# A Nanobody at the Surface of Cro

How does a binder meet greasy side chains, positive charges and polar backbone groups all within one small patch? Burying hydrocarbon is generally favourable, but every polar group taken out of water needs a new partner. That is the problem posed by this site on Cro, from Enterobacteriaceae.

The target sequence: MMTFTLKDYASQVGQVRAGERLGVTQIAISKAVRSGRNIVVHVTDDGKVSAYESKPFPAKAKKNKSVKSIHSNSGSGV

The starting nanobody: QVQLVESGGGLVQVGGSLRLSCVVSGSIFRINDIGWYRQAPGKRREMVADIDFLGTPKYAGSVKGRFTISRDNAKKTSYLQMNNVKPEDTGVYYCRLLGDYDYWGQGTQVTVSS

Computed backbone of the complex, before any changes:
Amino acid sequence: MMTFTLKDYASQVGQVRAGERLGVTQIAISKAVRSGRNIVVHVTDDGKVSAYESKPFPAKAKKNKSVKSIHSNSGSGV
Amino acid sequence: QVQLVESGGGLVQVGGSLRLSCVVSGSIFRINDIGWYRQAPGKRREMVADIDFLGTPKYAGSVKGRFTISRDNAKKTSYLQMNNVKPEDTGVYYCRLLGDYDYWGQGTQVTVSS
Repeated sequence: MMTFTLKDYASQVGQVRAGERLGVTQIAISKAVRSGRNIVVHVTDDGKVSAYESKPFPAKAKKNKSVKSIHSNSGSGV
Repeated sequence: QVQLVESGGGLVQVGGSLRLSCVVSGSIFRINDIGWYRQAPGKRREMVADIDFLGTPKYAGSVKGRFTISRDNAKKTSYLQMNNVKPEDTGVYYCRLLGDYDYWGQGTQVTVSS
């Protein structure tokens, strides 16, 4: 299995083809690359192409956690 | 640096056969689609055949049934088998690695003589 960043994969195969193989538009690929999203592309030996996005945990820098106990991972101003 | 080198061109008689090869270096190859194009004097470069990274071919109507594109990922090579060649098949044949930048070979001359 081969692994790429979305940026590197699209640079190798082209954004149109990357979109076709992943089932999204070329515009969606372009936006994802430009925004710097942490997307990893997997290519299996039989040619299956899939992608996964990793996100920081916690999702954002915390402003304050409401209630220590438990729950929501809220953004600023919420 | 990606490089493509075509070979196998030459003189072939009408109705004859010729096999072209394109060796690719400096790329992973097996994730790329590969194309073959040709250019006759005074004409635009035109698509002849494509083969995707899974090995699915597509052909220009003028060569369908006569030409066969293939690939060997272990050798990083694409082949174009030209059968039943016609005078209009004369030209310079280029291979193309499809990507964000398209990479081209320098070409190999095919001349069909009667």

All structures and binding effects described here are computed predictions, and none is an experimental finding. Residues are numbered sequentially along each chain, with no antibody numbering scheme. Each mutant is made from the best design so far, called the template, and compared with it.

## The arginine pair and its surroundings

Does the binder replacement Asp33Pro, in CDR1, favour or disfavour binding to Cro?

Prediction: It strongly disfavours binding. Asp33 forms salt bridges with the target's helical residues Arg17 and Arg21, and with proline the nanobody has no reliable placement. Proline removes the negative charge and constrains the backbone, and either could be responsible.

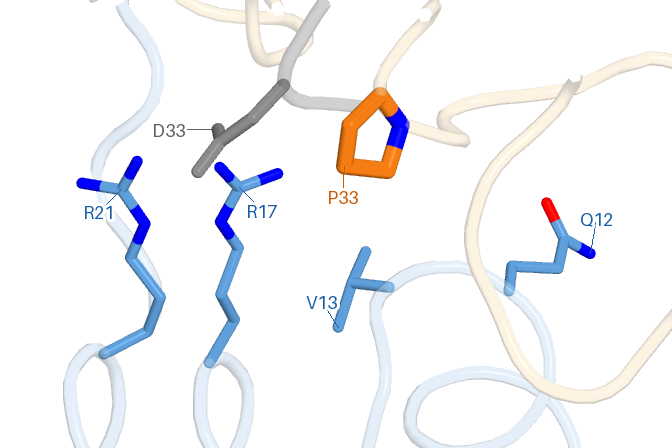
Asp33Pro beside target Gln12, Val13, Arg17 and Arg21, with the old side chain gray, the new one orange and the target's residues blue. These views use one predicted model apiece and draw its polar contacts as dashes; some don't hold up in repeat predictions, and the text doesn't count them.

What is Phe53Pro, in the binder's CDR2, likely to do to binding?

Prediction: Likely diminish it greatly. Phe53 rests against Cro's Arg21, Gly47 and Val49, whereas the mutant yields no convincing complex. Proline's small ring probably cannot cover that surface, and it may also distort the loop.

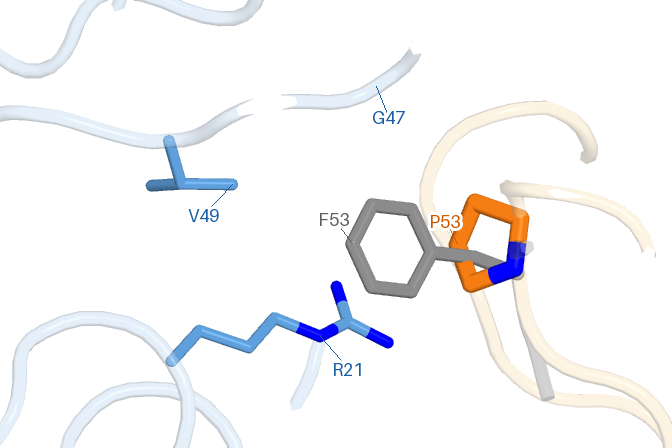
Phe53Pro with target Arg21, Gly47 and Val49.

Would you expect Asp33Tyr to loosen this binder's hold on the target?

Prediction: Yes, it loosens severely. The template's salt bridges to Cro's Arg17 and Arg21 give way to an uncertain binding geometry. An aromatic ring can stack against arginine, but here a bulky, neutral side chain seems a poor substitute for a compact carboxylate.

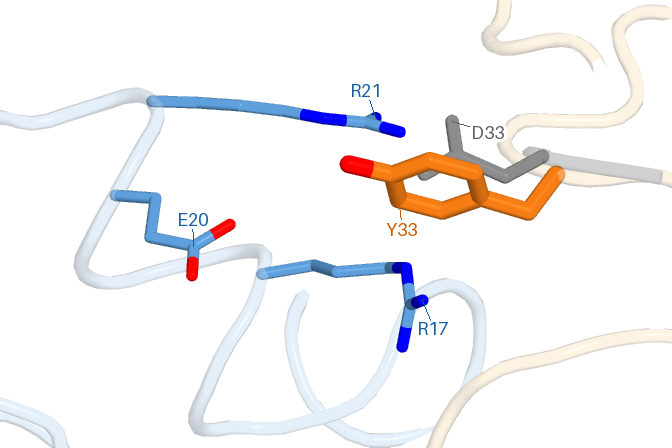
Asp33Tyr laid onto the template's pose, with target Arg17, Glu20 and Arg21.

Is binding favoured or disfavoured by Gly99Ala, in the binder's CDR3?

Prediction: It is heavily disfavoured. Gly99 only grazes Cro's Gln12, Val13 and Gly14, yet adding a methyl group leaves no dependable bound arrangement. Such faint contacts do not explain the loss. Perhaps space is tight, or the loop needs backbone angles that glycine adopts most easily.

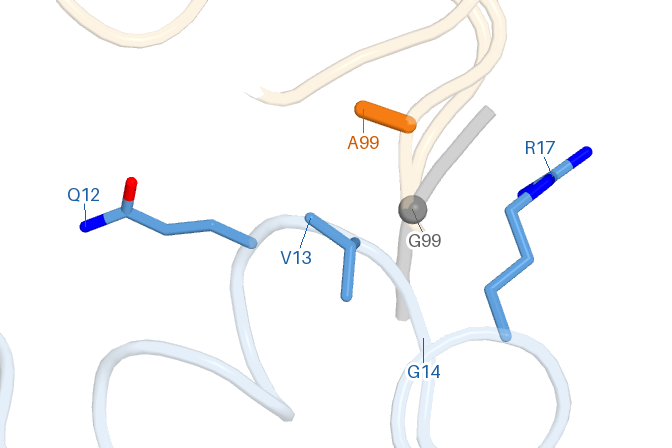
Gly99Ala with target Gln12, Val13, Gly14 and Arg17.

## Along the target's helices

What is Asn32Met, in the binder's CDR1, likely to do to binding?

Prediction: Likely enhance it. Asn32 hydrogen-bonds to the backbone of Cro's Gln12, while methionine lies against both Gln12 and Val13. Burying a flexible, nonpolar chain plausibly earns more than a hydrogen bond for which water competes.

The neighbours adjust too. Binder Ile28 gains contact with target Gln12, binder Ile31 trades that residue for target Val43, and binder Tyr101 reaches target Ser11. This mutant becomes the template.

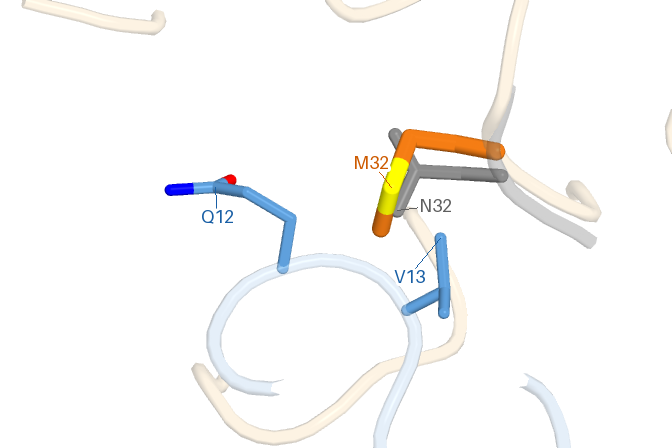
Asn32Met with target Gln12 and Val13.

With Met32 in place, would you expect Asp33Tyr to loosen the binder's hold?

Prediction: Yes, and again drastically. The carboxylate that pairs with Cro's Arg17 and Arg21 is gone, and no credible complex emerges. The new packing next door apparently cannot compensate.

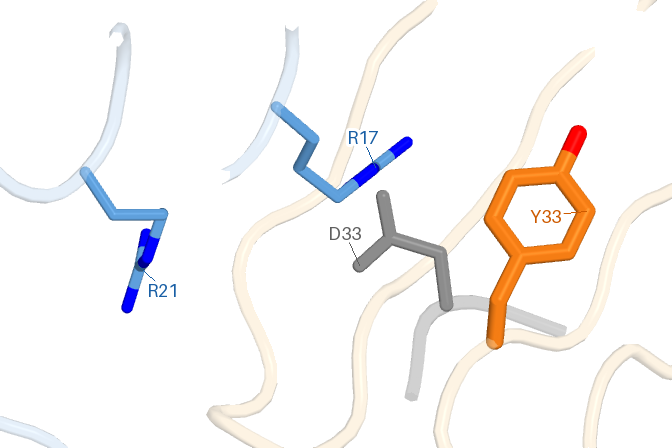
Asp33Tyr in the Met32 template, with target Arg17 and Arg21.

Does Asp33Lys in the binder favour or disfavour binding?

Prediction: It sharply disfavours binding. Where aspartate bridges to Cro's Arg17 and Arg21, lysine would bring like charges together, and the mutant finds no settled position. Repulsion may contribute, but the loss common to proline, tyrosine and lysine is the negative charge.

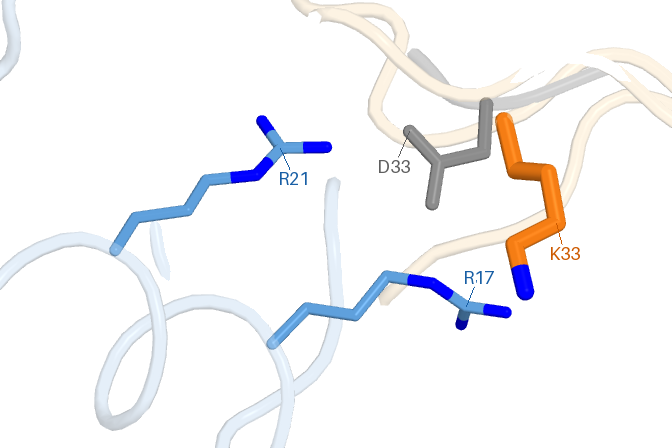
Asp33Lys laid onto the template's pose, with target Arg17 and Arg21.

How is the binder replacement Gly99Leu likely to affect binding?

Prediction: It is likely to diminish it greatly. In this template, glycine brushes Cro's Gln12, Val13, Gly14 and Arg17, while leucine makes firm contact with Val13. Binder Leu98 now meets target Arg17, and binder Asp100 touches target Gln15 and hydrogen-bonds to its backbone.

In exchange, the binder's Ile31, Met32 and Tyr101 lose Cro's Val43, Val13 and Ser11, respectively. The larger residue seems to shift the interface at their expense. Taken with alanine, this suggests that position 99 has little tolerance for a side chain.

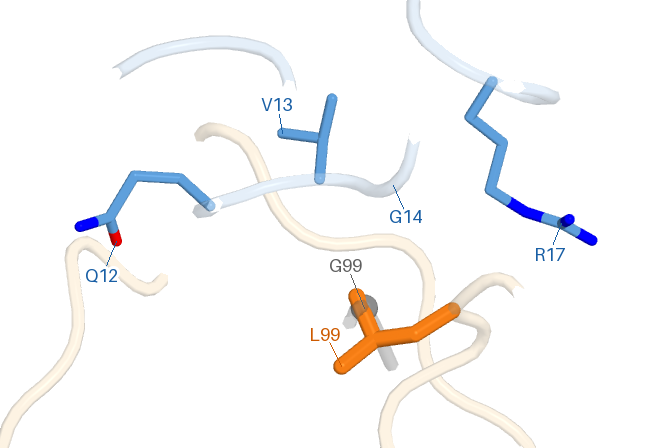
Gly99Leu with target Gln12, Val13, Gly14 and Arg17.

## The Gly47 edge and the hydrophobic patch

Would you expect Leu54Ile, in CDR2, to loosen the binder's hold?

Prediction: No, the hold is about the same. Both isomers sit against Cro's Gly47, so the position of the branch seems to matter little. Binder Arg30 gains a hydrogen bond to the backbone of target Val43, binder Tyr101 meets target Gln12, and binder Asp100 leaves target Gly14. With no clear net benefit, the template keeps Leu54.

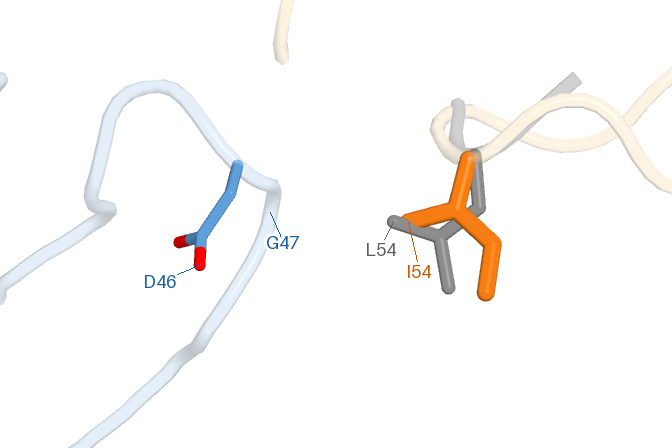
Leu54Ile with target Asp46 and Gly47.

Does the opposite exchange in the binder's CDR1, Ile31Leu, favour or disfavour binding?

Prediction: It strongly disfavours binding. Ile31 nestles among Cro's Met2, Phe4, Tyr9, Val13 and Val43, and its backbone hydrogen-bonds to Cro's Arg21. The leucine mutant cannot be placed with any certainty. Since the isomers are alike in size and greasiness, shape is the probable cause: isoleucine branches right beside the backbone, leucine one carbon farther out.

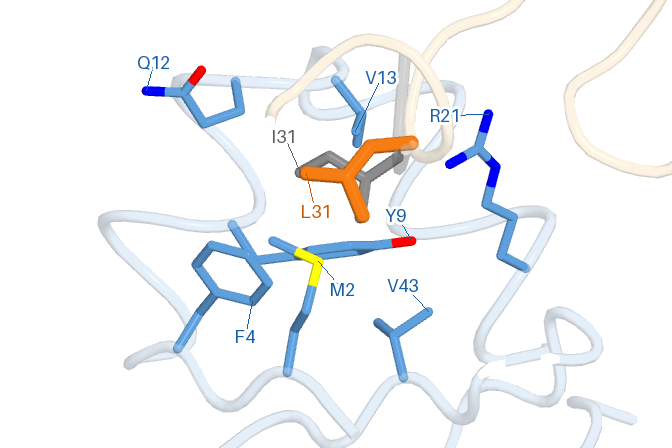
Ile31Leu with target Met2, Phe4, Tyr9, Gln12, Val13, Arg21 and Val43.

What is Ile31Thr, at the same binder position, likely to do?

Prediction: Likely diminish binding by a wide margin. Isoleucine's fit in the hydrophobic patch is replaced by no well-defined complex. Threonine keeps the early branch, but it is shorter and carries a hydroxyl. The patch therefore appears to need nonpolar bulk as well as shape.

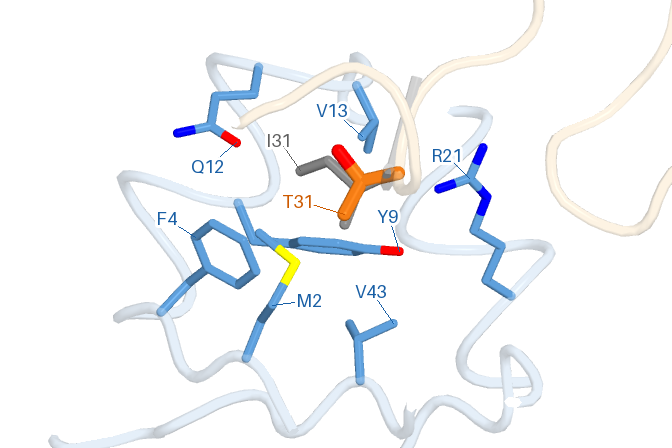
Ile31Thr with target Met2, Phe4, Tyr9, Gln12, Val13, Arg21 and Val43.

Would you expect Leu54Asn to loosen the binder's hold on Cro?

Prediction: No, it tightens it. Asparagine keeps leucine's contact with target Gly47 and adds a hydrogen bond to that residue's backbone. Glycine leaves its main chain accessible, which probably suits a short amide better than either hydrocarbon isomer. The template now carries Met32 and Asn54.

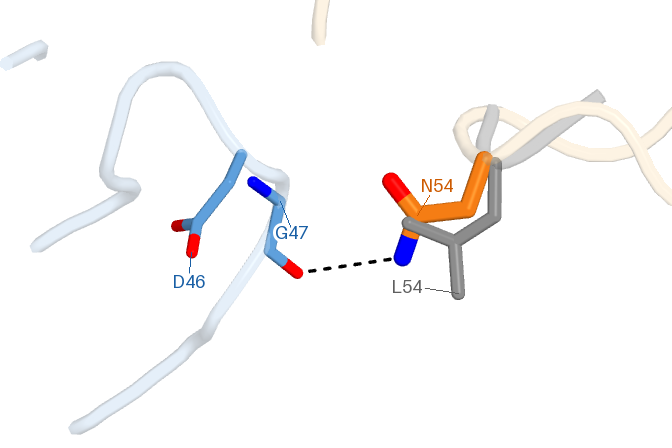
Leu54Asn with target Asp46 and Gly47.

Is binding favoured or disfavoured by Phe53Val in the binder?

Prediction: It is greatly disfavoured. Phenylalanine spans Cro's Arg21, Gly47 and Val49, but valine reaches only Arg21. Binder Asn54 also loses its hydrogen bond and packing with target Gly47, and binder Asp100 parts from target Gly14. Being hydrophobic is apparently insufficient, and the broad ring may help seat its neighbour.

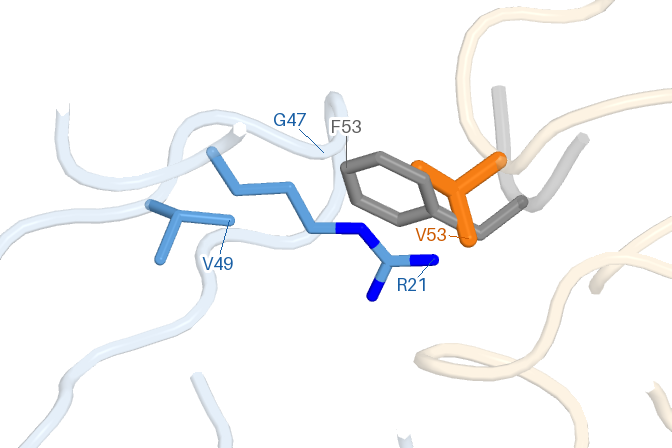
Phe53Val with target Arg21, Gly47 and Val49.

What is the binder replacement Phe53Glu likely to do to binding?

Prediction: Likely diminish it severely. Without the ring against Cro's Arg21, Gly47 and Val49, no trustworthy arrangement appears. Glutamate could in principle pair with the arginine, but like proline and valine it lacks the wide nonpolar face that this spot seems to require.

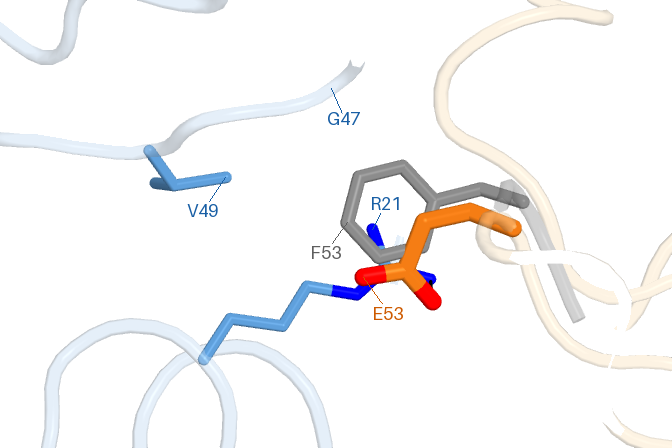
Phe53Glu with target Arg21, Gly47 and Val49.

## The target's N-terminal strand

Would you expect Arg30Thr, in CDR1, to loosen the binder's hold?

Prediction: Yes, it loosens a great deal. Arg30 lies along Cro's Met2 and hydrogen-bonds to the backbone of Cro's Asp45, whereas threonine scarcely reaches Met2. Binder Asn54 again lets go of target Gly47, as binder Asp100 does of target Gly14. Arginine's length and polar tip may steady the whole nanobody.

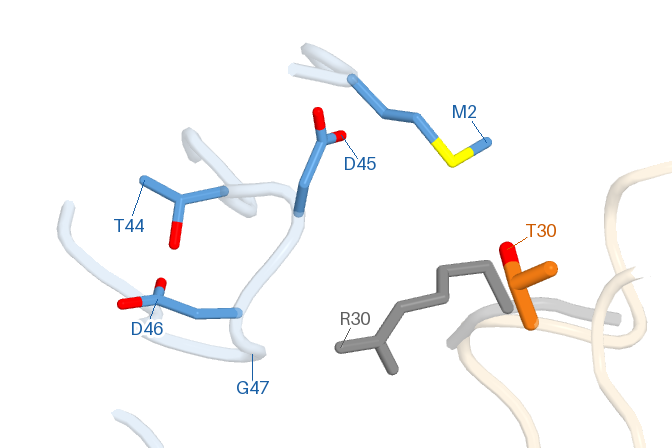
Arg30Thr with target Met2, Thr44, Asp45, Asp46 and Gly47.

Does Ile28Thr, in the same binder loop, favour or disfavour binding?

Prediction: It favours binding. In the current template, Ile28 leans only on Cro's Gln12. Threonine hydrogen-bonds to Gln12 and lies against Cro's Met2 and Phe4, while binder Ile31 regains contact with Gln12. A hydroxyl paired with a methyl group seems well suited to this border between polar and greasy surface. Thr28 joins Met32 and Asn54 in the template.

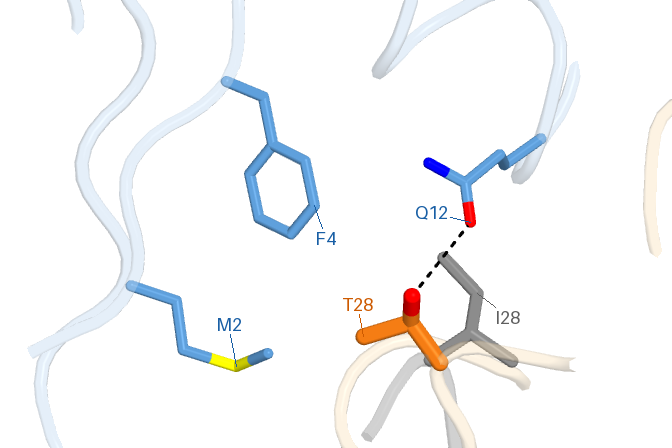
Ile28Thr with target Met2, Phe4 and Gln12.

## The flanks of CDR2

What is the binder replacement Asp52Asn likely to do to binding?

Prediction: Likely little or nothing. Neither side chain keeps a lasting contact with Cro. Unlike the charge on binder Asp33, this one has no partner across the interface, which may explain why it is dispensable. The template retains Asp52.

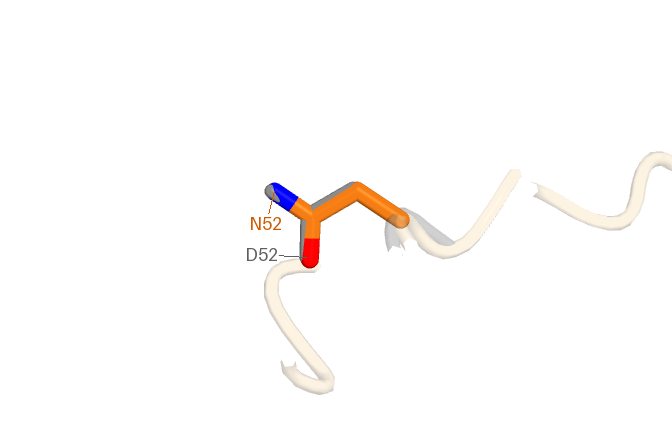
Asp52Asn, with no target residue near enough to be drawn.

Would you expect Asn54Tyr to loosen the binder's hold?

Prediction: Yes, it loosens sharply. Tyrosine still touches Cro's Gly47 but lacks asparagine's hydrogen bond to it. In CDR3, the backbone of binder Leu98 loses its hydrogen bond to target Arg17. Binder Asp100 loses both its contact with target Ser11 and its main-chain hydrogen bond with the backbone of target Gln12. These distant changes suggest that the large ring tilts the binder, and Asn54 stays.

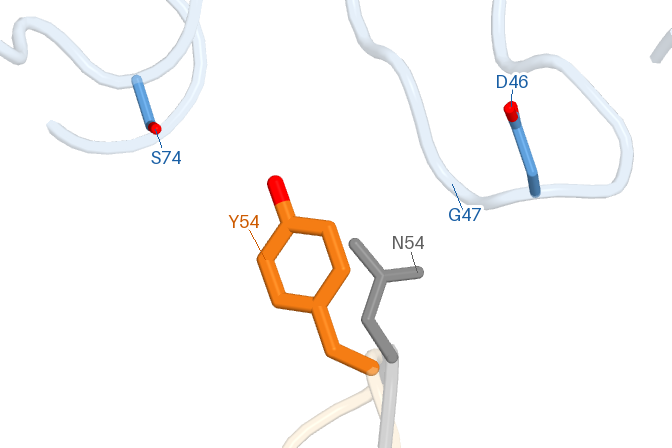
Asn54Tyr with target Asp46, Gly47 and Ser74.

## The interface as a whole

The best design carries Ile28Thr, Asn32Met and Leu54Asn. It is predicted to bind far better than the starting nanobody, and its interface is modelled with confidence.

Its sequence: QVQLVESGGGLVQVGGSLRLSCVVSGSTFRIMDIGWYRQAPGKRREMVADIDFNGTPKYAGSVKGRFTISRDNAKKTSYLQMNNVKPEDTGVYYCRLLGDYDYWGQGTQVTVSS

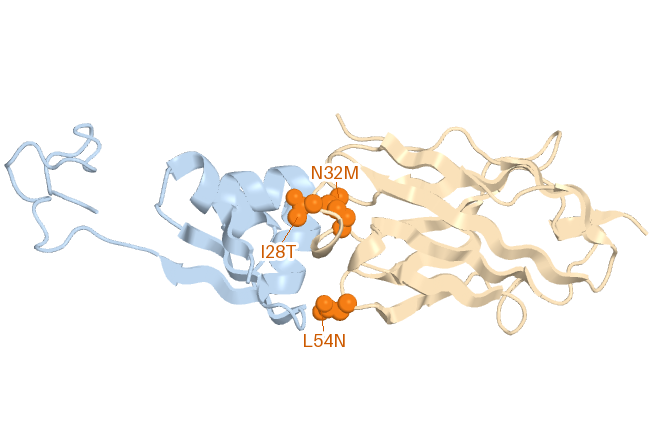
The final complex, with Cro pale blue, the binder pale orange and the side chains that differ from the start shown as orange spheres.

What, then, does Cro want from a binder? At the core, the predictions favour an isoleucine at position 31 for the hydrophobic patch, an aspartate at 33 facing target Arg17 and Arg21, and a broad phenylalanine at 53 spanning target Arg21, Gly47 and Val49. They also favour the long reach of arginine at 30 and the economy of glycine at 99.

Around that core, they favour a small hydroxyl-bearing residue at 28, a flexible nonpolar chain at 32 against target Gln12 and Val13, and a short amide at 54 for the backbone of target Gly47. They argue against losing the charge at 33, shortening 30, giving up the aromatic ring at 53, enlarging 99 or placing a bulky ring at 54. At position 31, even exchanging isoleucine for its isomer is predicted to be costly.